# Redesigning a minibinder against integration host factor subunit alpha

The surface this binder covers is a long, largely hydrophobic stretch of integration host factor subunit alpha, from Pseudomonadota. It runs from the target's N-terminal helices across phenylalanine-rich strands toward a C-terminal helix, with a few charged side chains along the way. The binder has 79 residues and lays three helices against it.

Target sequence: MAITKADLVEMLHDRIGFSKKEARELVETSLNEIRLALANGEEVKLSGFGKFELRDKPPRPGRNPKTGEEVTITARRVVNFRPSQVLKARVNGERTE

Starting binder sequence: MVFKRLMAMRELAEMAYNIEEPGQFLLLSTLFFLLKRKVEEEIDEYSEEEQKEIRRKLREAESLMRRAMLKFDEIQKNQ

Predicted starting complex, target first:
């Protein structure tokens, strides 16, 4: 089952205790950051953990498996995730003095 | 307020561990790191003892999210 925006707002409000207004703002801010990064063709980097990369896939021929008829698979933007080195994140946390 | 954010961070990391869909994982991860940023902006306002507890809870939540990110990467490679 997919997690919806409403599910996240409900979790933040009902289980954590954020007001409905605060919960909506947190979720909408997250969506805006994703939208802005995608609009700029930018990666979303999470320091110490990894980065989300965008890949543009061109249109290509495909086939309808039910009819065998050739169809066009349209261009699309796909999100990939690449983790950072775990050691670097651990060293960063272990060197707190 | 900071402890609400820490609780949310842990819950988001636990939810992210079970996510295979890239858009949903990105949403949960982004929300997690927005909350982390807010905690880091406020932490100096707390006593030294509270700061120790906040940093411990941050490390715990980050460890959970790291495991979720590694599992997610593994799933993506098998697709």
């Amino acid at each position: 089952m997919a997690i919806t925006k409403a599910d996240l707002v409900e979790m933040l409000h009902d289980r954590i205790g954020f007001s409905k207004k605060e919960a909506r703002e947190l979720v909408e801010t997250s969506l805006n950051e994703i939208r802005l990064a995608l609009a700029n063709g930018e990666e979303v980097k999470l320091s110490g953990f990894g980065k989300f990369e965008l890949r543009d896939k061109p249109p290509r021929p495909g086939r309808n498996p039910k009819t065998g008829e050739e169809v066009t698979i349209t261009a699309r933007r796909v999100v990939n995730f690449r983790p950072s080195q775990v050691l670097k994140a651990r060293v960063n946390g272990e060197r707190t003095e | 307020m900071v402890f609400k954010r820490l609780m949310a961070m842990r819950e988001l990391a636990e939810m992210a561990y079970n996510i295979e869909e890239p858009g949903q994982f990105l949403l949960l991860s982004t929300l997690f790191f927005l909350l982390k940023r807010k905690v880091e902006e406020e932490i100096d306002e707390y006593s030294e003892e509270e700061q120790k507890e906040i940093r411990r809870k941050l490390r715990e939540a980050e460890s959970l999210m790291r495991r979720a990110m590694l599992k997610f990467d593994e799933i993506q490679k098998n697709q």

All structures here, and all verdicts on whether binding rises, falls or holds, come from computation rather than measurement. Each design adds mutations to the best design so far, and mutations always refer to the binder.

## Leu12Trp + Leu34Ser

Leu12Trp + Leu34Ser is predicted to impair binding severely. In the starting design, binder Leu12 rests on target Met11, while binder Leu34 lies across target Thr29, Ser30 and Glu33. The mutant cannot be placed reliably, so crowding by tryptophan and loss of packing with serine are both only possibilities.

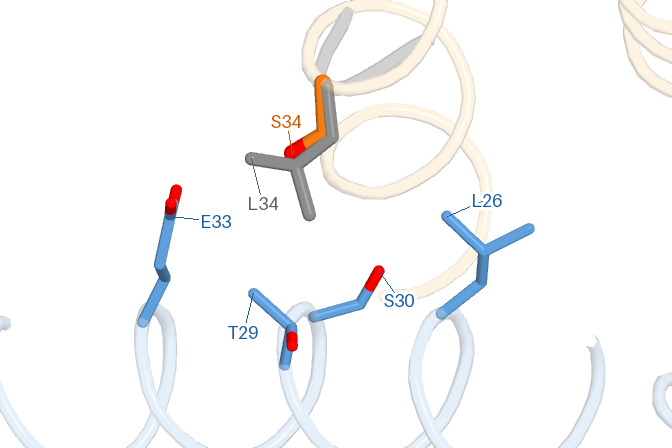
Leu34Ser overlaid on the earlier pose, with the old side chain gray, the new one orange, and target Leu26, Thr29, Ser30 and Glu33 blue. In every panel, a dashed line is a polar contact in that particular model; only those that persist from model to model count as bonds in the text.

## Lys4His + Gln24Met

The calculation strongly disfavors Lys4His + Gln24Met. Both original residues make hydrogen bonds to the target's backbone, binder Lys4 to target Gly17 and binder Gln24 to target Ile3. No dependable model of the mutant complex emerges, but methionine lacks glutamine's amide and histidine has less reach than lysine, so both bonds are plausibly at risk.

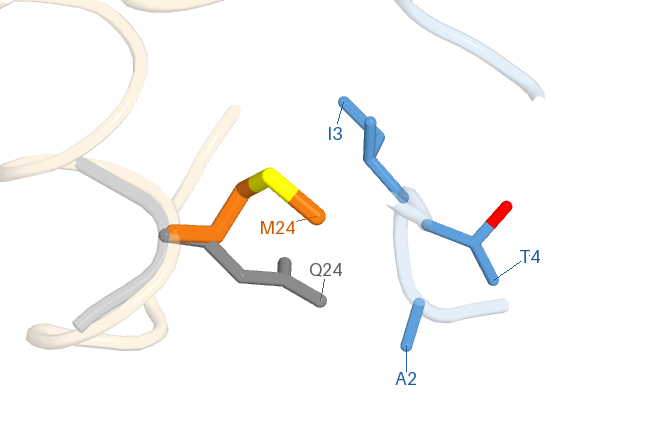
Gln24Met overlaid on the earlier pose, beside target Ala2, Ile3 and Thr4.

## Glu11Asp + Leu27Phe

Glu11Asp + Leu27Phe is expected to reduce affinity sharply. Binder Glu11 starts in a salt bridge with target Arg15, and binder Leu27 nestles among target Leu8, Leu31 and Ile34. The new contacts are uncertain. A rigid ring may fit this aliphatic site poorly, and the shorter acid may fall short of the arginine.

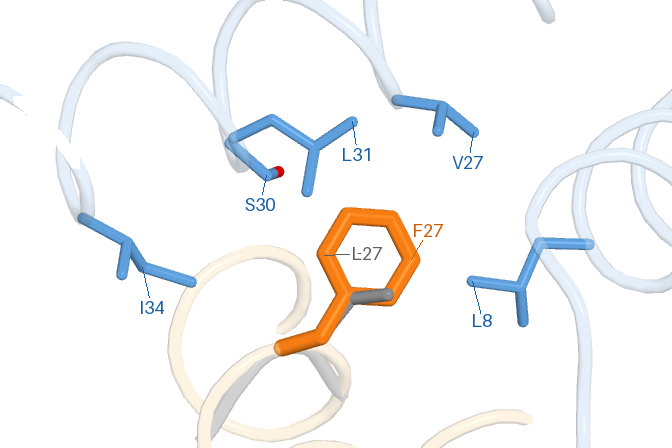
Leu27Phe overlaid on the earlier pose, among target Leu8, Val27, Ser30, Leu31 and Ile34.

## Phe33Leu + Asp73Leu

With Phe33Leu + Asp73Leu, the design underperforms in silico. Binder Phe33 originally meets target Leu46 and Phe49, and binder Asp73 touches target Pro83. Leucine looks chemically reasonable at either site, and without a trustworthy placement of the mutant, the contacts do not explain the decline.

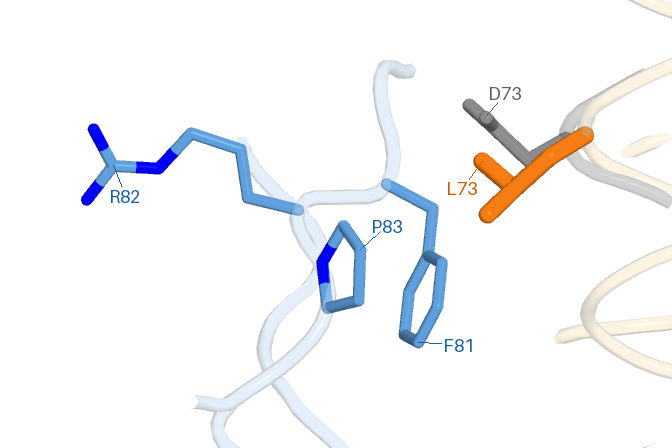
Asp73Leu beside target Phe81, Arg82 and Pro83.

## Glu11Tyr + Phe25Asn

Glu11Tyr + Phe25Asn is predicted to diminish binding greatly. The first mutation removes the charge that pairs with target Arg15, and the second removes the ring that lies against target Phe52. The binding mode becomes unclear. A small amide is probably poor cover for that aromatic surface, though the two effects cannot be separated here.

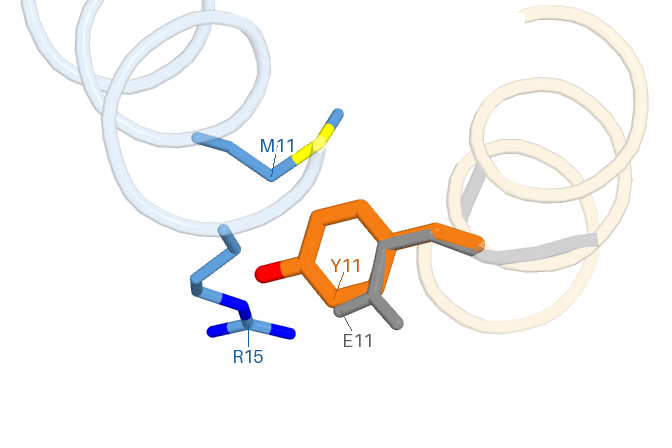
Glu11Tyr overlaid on the earlier pose, near target Met11 and Arg15.

## Phe33Met + Arg37Trp

Phe33Met + Arg37Trp is heavily disfavored by the calculation. Methionine keeps a hydrophobic side chain where the binder faces target Leu46 and Phe49, but tryptophan cannot reproduce the salt bridge from binder Arg37 to target Glu33. Trading that charge for bulk may be costly, although there is no convincing mutant complex to inspect.

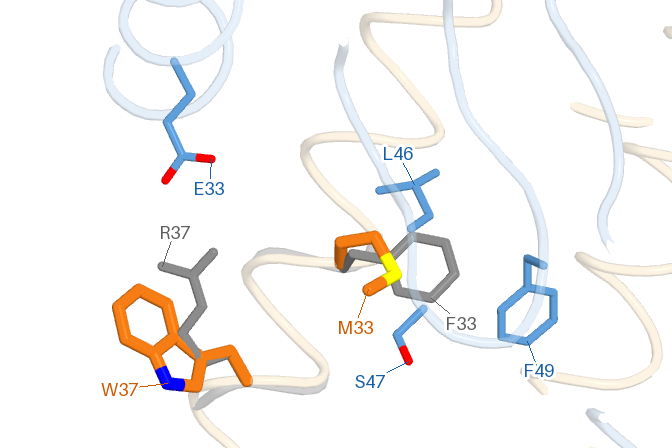
Arg37Trp and Phe33Met overlaid on the earlier pose, with target Glu33, Leu46, Ser47 and Phe49.

## Ala8Leu + Glu11Arg

The design carrying Ala8Leu + Glu11Arg underperforms badly in silico. Binder Ala8 sits against target Ile16, where leucine may lack room, and arginine at binder position 11 would put a positive charge opposite target Arg15. Both readings rest on the starting structure, since the mutant's position is unresolved.

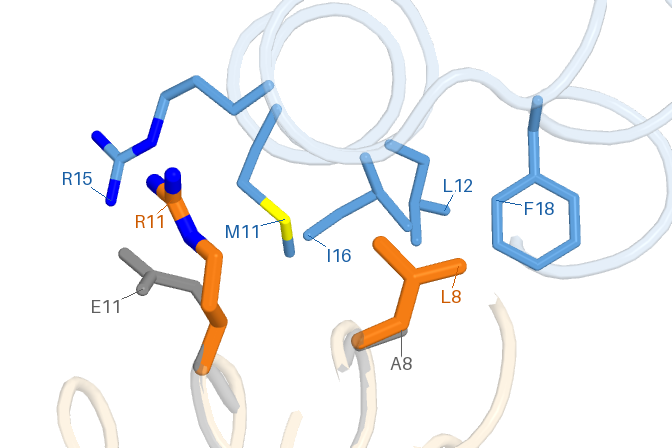
Ala8Leu and Glu11Arg overlaid on the earlier pose, facing target Met11, Leu12, Arg15, Ile16 and Phe18.

## Met7Trp + Asp73Tyr

Met7Trp + Asp73Tyr is predicted to boost binding, and replaces the starting sequence as the best design so far. Each position keeps its partner, with binder Trp7 on target Ile16 and binder Tyr73 on target Pro83. Aromatic rings often stack well on proline, which may contribute.

Elsewhere, binder Met15 now reaches target Met11, while binder Gln76 settles against target Asn80 and hydrogen-bonds to the backbone of target Phe81. Some of the benefit may therefore be indirect, and neither mutation can claim it alone.

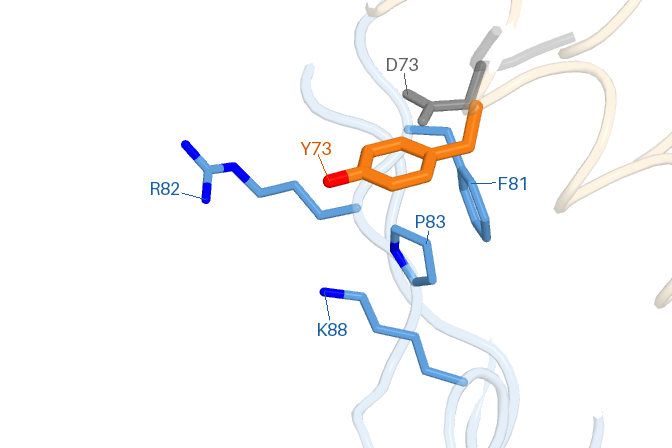
Asp73Tyr with target Phe81, Arg82, Pro83 and Lys88.

## Trp7Arg + Phe33Met

Trp7Arg + Phe33Met is expected to enhance affinity further, and both mutations are carried forward alongside Tyr73. Binder Arg7 still leans on target Ile16 and adds a hydrogen bond to its backbone. Binder Met33 retains target Leu46 and Phe49 and picks up target Ser47.

Binder Phe32 and Met65 also come against target Phe49, and binder Thr30 meets target Glu33, perhaps because a flexible methionine lets its neighbors settle closer. Since Phe33Met is accommodated here, Arg37Trp becomes the likelier culprit in their earlier pairing, though the background differs.

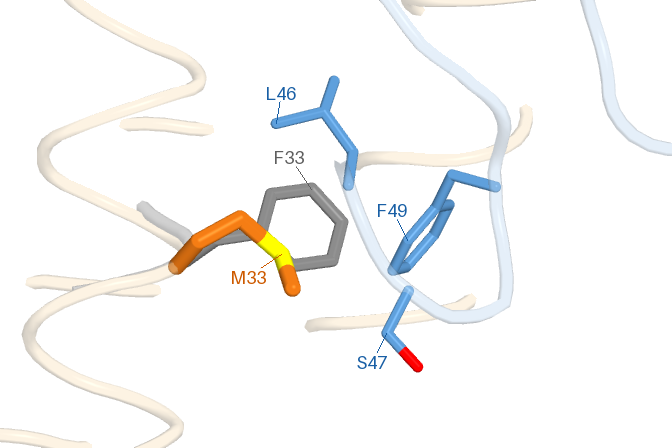
Phe33Met beside target Leu46, Ser47 and Phe49.

## Glu11Phe + Leu31Phe

The calculation disfavors Glu11Phe + Leu31Phe. Binder Phe11 lies against target Met11 and Arg15 but cannot form the salt bridge. Binder Phe31 extends the leucine's contact with target Leu26 to target Leu12, Val27 and Ser30. Meanwhile, binder Arg5 leaves target Phe18 and binder Leu12 leaves target Met11, suggesting that the added bulk nudges the binder's first helix out of place.

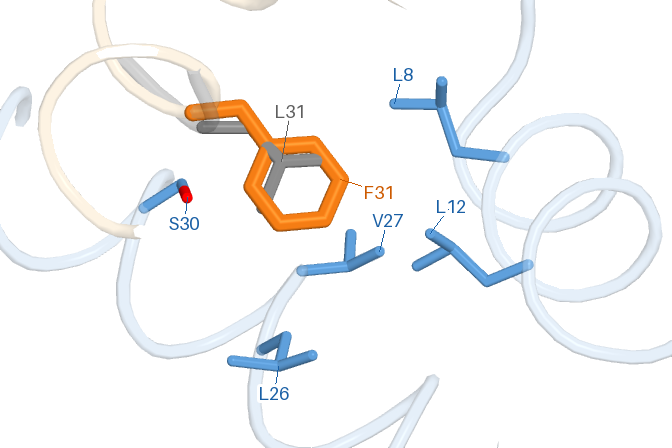
Leu31Phe among target Leu8, Leu12, Leu26, Val27 and Ser30.

## Arg7Trp + Phe72Tyr

Arg7Trp + Phe72Tyr is predicted to impair binding drastically. It removes the arginine that bonds to the backbone of target Ile16 and adds a hydroxyl to the ring facing target Phe81. The resulting complex is too uncertain to read. Trp7 has already appeared in a favored design, so suspicion leans toward a polar hydroxyl in hydrophobic surroundings.

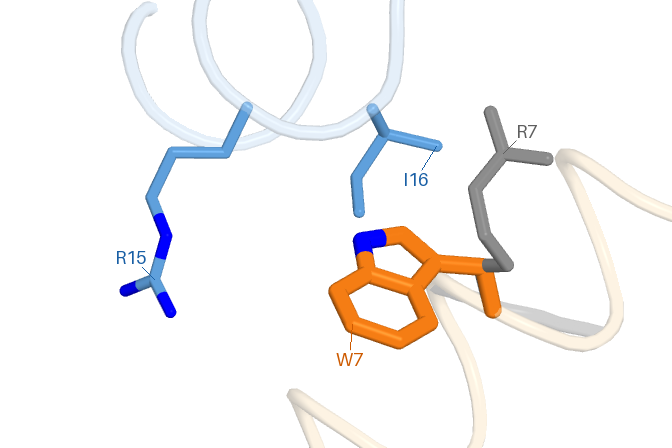
Arg7Trp next to target Arg15 and Ile16.

## Leu31Ile + Arg66Val

Leu31Ile + Arg66Val leaves predicted binding essentially unchanged and is not kept. Binder position 31 shifts from target Leu26 to target Val27. Binder Val66 holds on to target Phe49 and Leu87, shedding both the packing and the like-charge approach to target Arg90. Other contacts trade places, with binder Lys36 replacing binder Phe32 against target Phe49, for example, so gains and losses may cancel.

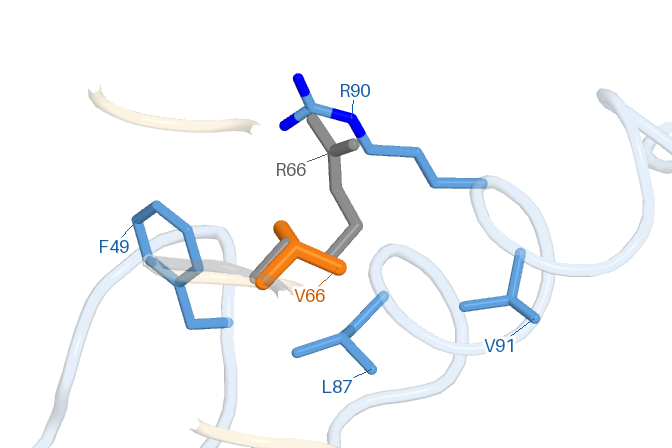
Arg66Val with target Phe49, Leu87, Arg90 and Val91.

## Tyr73Met + Gln76Val

Tyr73Met + Gln76Val is expected to reduce affinity. Binder Met73 keeps target Pro83 and adds target Phe81 and Leu87, but binder Val76 makes no lasting contact, forfeiting glutamine's hydrogen bond to the backbone of target Phe81. Binder Phe72 also moves from target Phe81 to target Phe52. The extra hydrophobic contact apparently fails to make up for these changes.

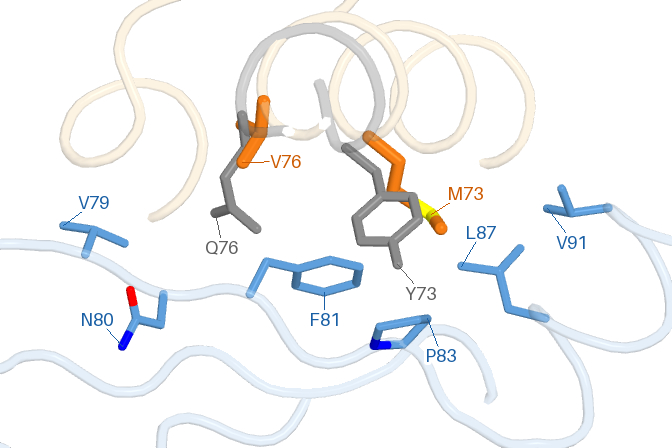
Tyr73Met and Gln76Val near target Val79, Asn80, Phe81, Pro83, Leu87 and Val91.

## Arg5Leu + Arg66Lys

In silico, Arg5Leu + Arg66Lys performs about as well as the best design so far, which stays in place. Binder Leu5 touches target Phe18, as the arginine does. Binder Lys66 keeps target Phe49 and Leu87 without approaching target Arg90. Once again, relieving that like-charge contact brings no evident benefit.

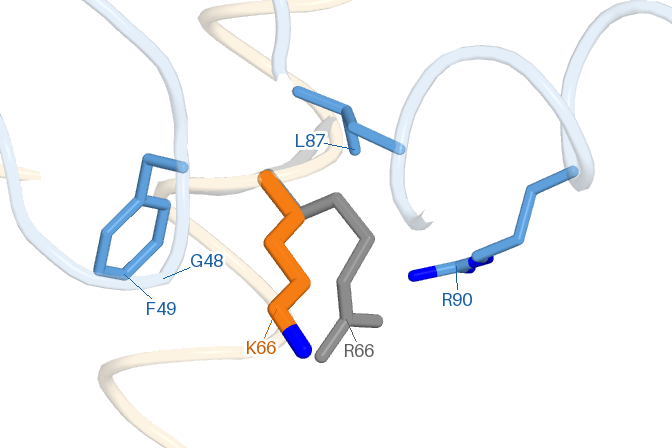
Arg66Lys beside target Gly48, Phe49, Leu87 and Arg90.

## Arg37Leu + Arg66Leu

Arg37Leu + Arg66Leu is predicted to diminish binding. Binder Leu66 preserves the packing against target Phe49, Leu87 and Arg90, whereas binder Leu37 gives up the salt bridge to target Glu33 and finds no stable partner. Because position 66 seems to tolerate valine and lysine, the missing salt bridge is the more plausible cause, as it may be with Arg37Trp.

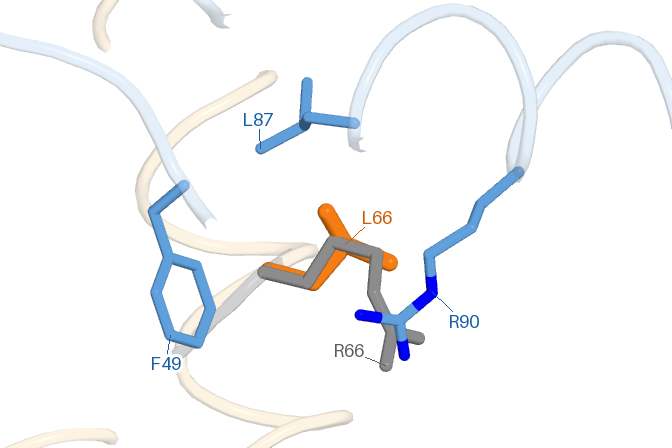
Arg66Leu against target Phe49, Leu87 and Arg90.

## Glu11Tyr + Leu70Met

Glu11Tyr + Leu70Met is favored by the calculation and becomes the best design so far. Binder Tyr11 stays on target Met11 while surrendering the salt bridge to target Arg15. Binder Met70 keeps target Leu87 and Val91 and also reaches target Pro83, as a longer, unbranched chain can. Nearby, binder Ser63 gains a hydrogen bond to target Glu94, and binder Arg66 meets target Val91.

The third helix may be better seated, although neither mutation is tested alone. The salt bridge at binder position 11 is evidently dispensable here, which points toward Phe25Asn as the trouble in the earlier Glu11Tyr design.

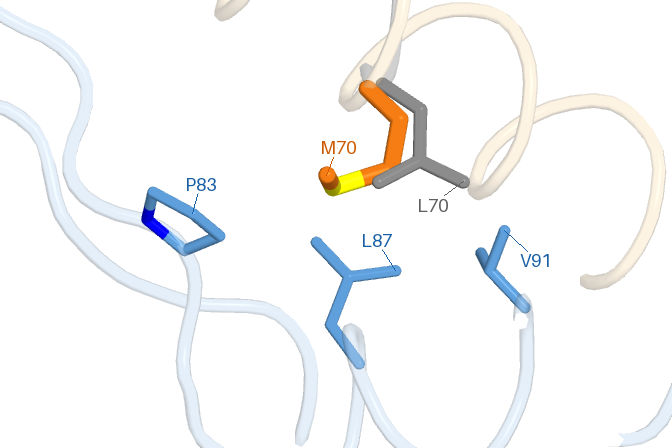
Leu70Met with target Pro83, Leu87 and Val91.

## Leu12His + Leu34Glu

Leu12His + Leu34Glu is expected to reduce affinity steeply. Beforehand, binder Leu12 covers target Met11, and binder Leu34 covers target Leu26 and Thr29. The mutant yields no credible docking. Polar replacements probably suit these patches poorly, and glutamate may also be repelled by target Glu33. As the two leucines are only ever mutated together, their separate importance is unknown.

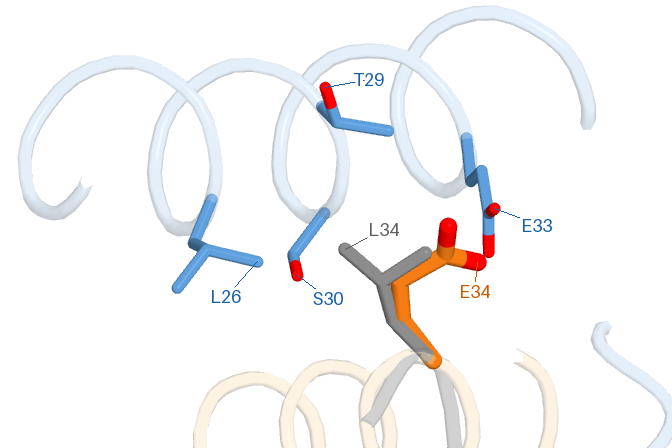
Leu34Glu overlaid on the earlier pose, beside target Leu26, Thr29, Ser30 and Glu33.

## Leu27Val + Met69Phe

Leu27Val + Met69Phe underperforms in silico and is set aside. The shorter binder Val27 retains target Leu31 and Ile34 but loses target Leu8, as does binder Leu28. Binder Phe69 keeps target Phe49 and Phe81 and exchanges target Leu87 for target Leu46 and Phe52. Uncovering target Leu8 may outweigh the new aromatic packing, or the ring itself may disturb the fit.

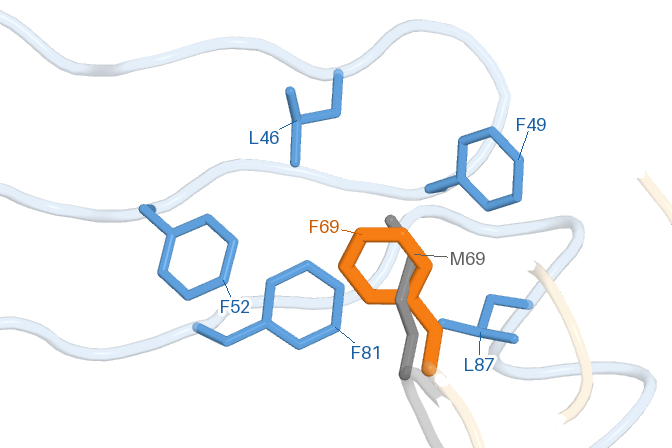
Met69Phe among target Leu46, Phe49, Phe52, Phe81 and Leu87.

## The final design: Met7Arg + Glu11Tyr + Phe33Met + Leu70Met + Asp73Tyr

The best design overall is the one completed by Glu11Tyr + Leu70Met. It is predicted to bind far better than the starting design, and its interface is modelled with confidence.

Final binder sequence: MVFKRLRAMRYLAEMAYNIEEPGQFLLLSTLFMLLKRKVEEEIDEYSEEEQKEIRRKLREAESLMRRAMMKFYEIQKNQ

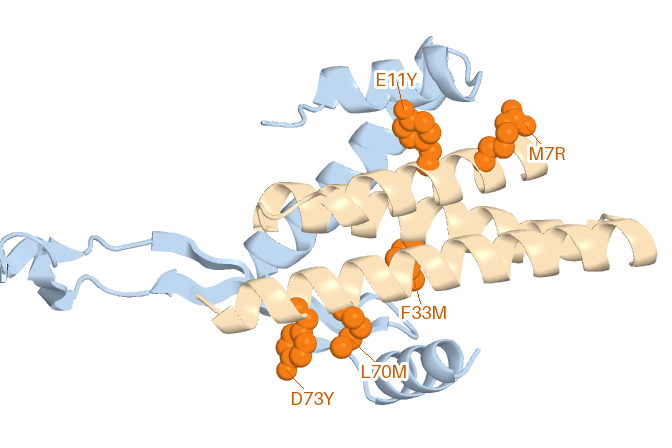
The whole final complex, with the target pale blue, the binder pale orange, and side chains that differ from the start as orange spheres.

## What this target wants from a binder

The predictions favor a hydrophobic second helix at the center of the interface, with side chains matched to the available space. That means an aromatic ring at binder position 25 against target Phe52, leucine at binder position 27 reaching target Leu8, and leucines at binder positions 31 and 34 over target Leu26. Flexible methionines at binder positions 33, 69 and 70 suit the surface around target Phe49, Phe81 and Leu87, with binder Phe72 on target Phe81 and binder Tyr73 on target Pro83. On the first helix, binder Tyr11, Leu12 and Met15 gather around target Met11.

Around this core, the favored designs keep polar side chains that bond to the target's backbone, namely binder Lys4, Arg7, Gln24 and Gln76, and they pair binder Arg37 with target Glu33. Binder positions 5 and 66 appear more permissive.

The calculations disfavor designs that put polar groups on the hydrophobic patches, strip away those polar anchors, or add bulk at binder positions 8, 12, 27 and 31. Because the mutations come in pairs, each positional preference is an inference, but across the run a side chain that touches more of the target is no guarantee of better predicted binding.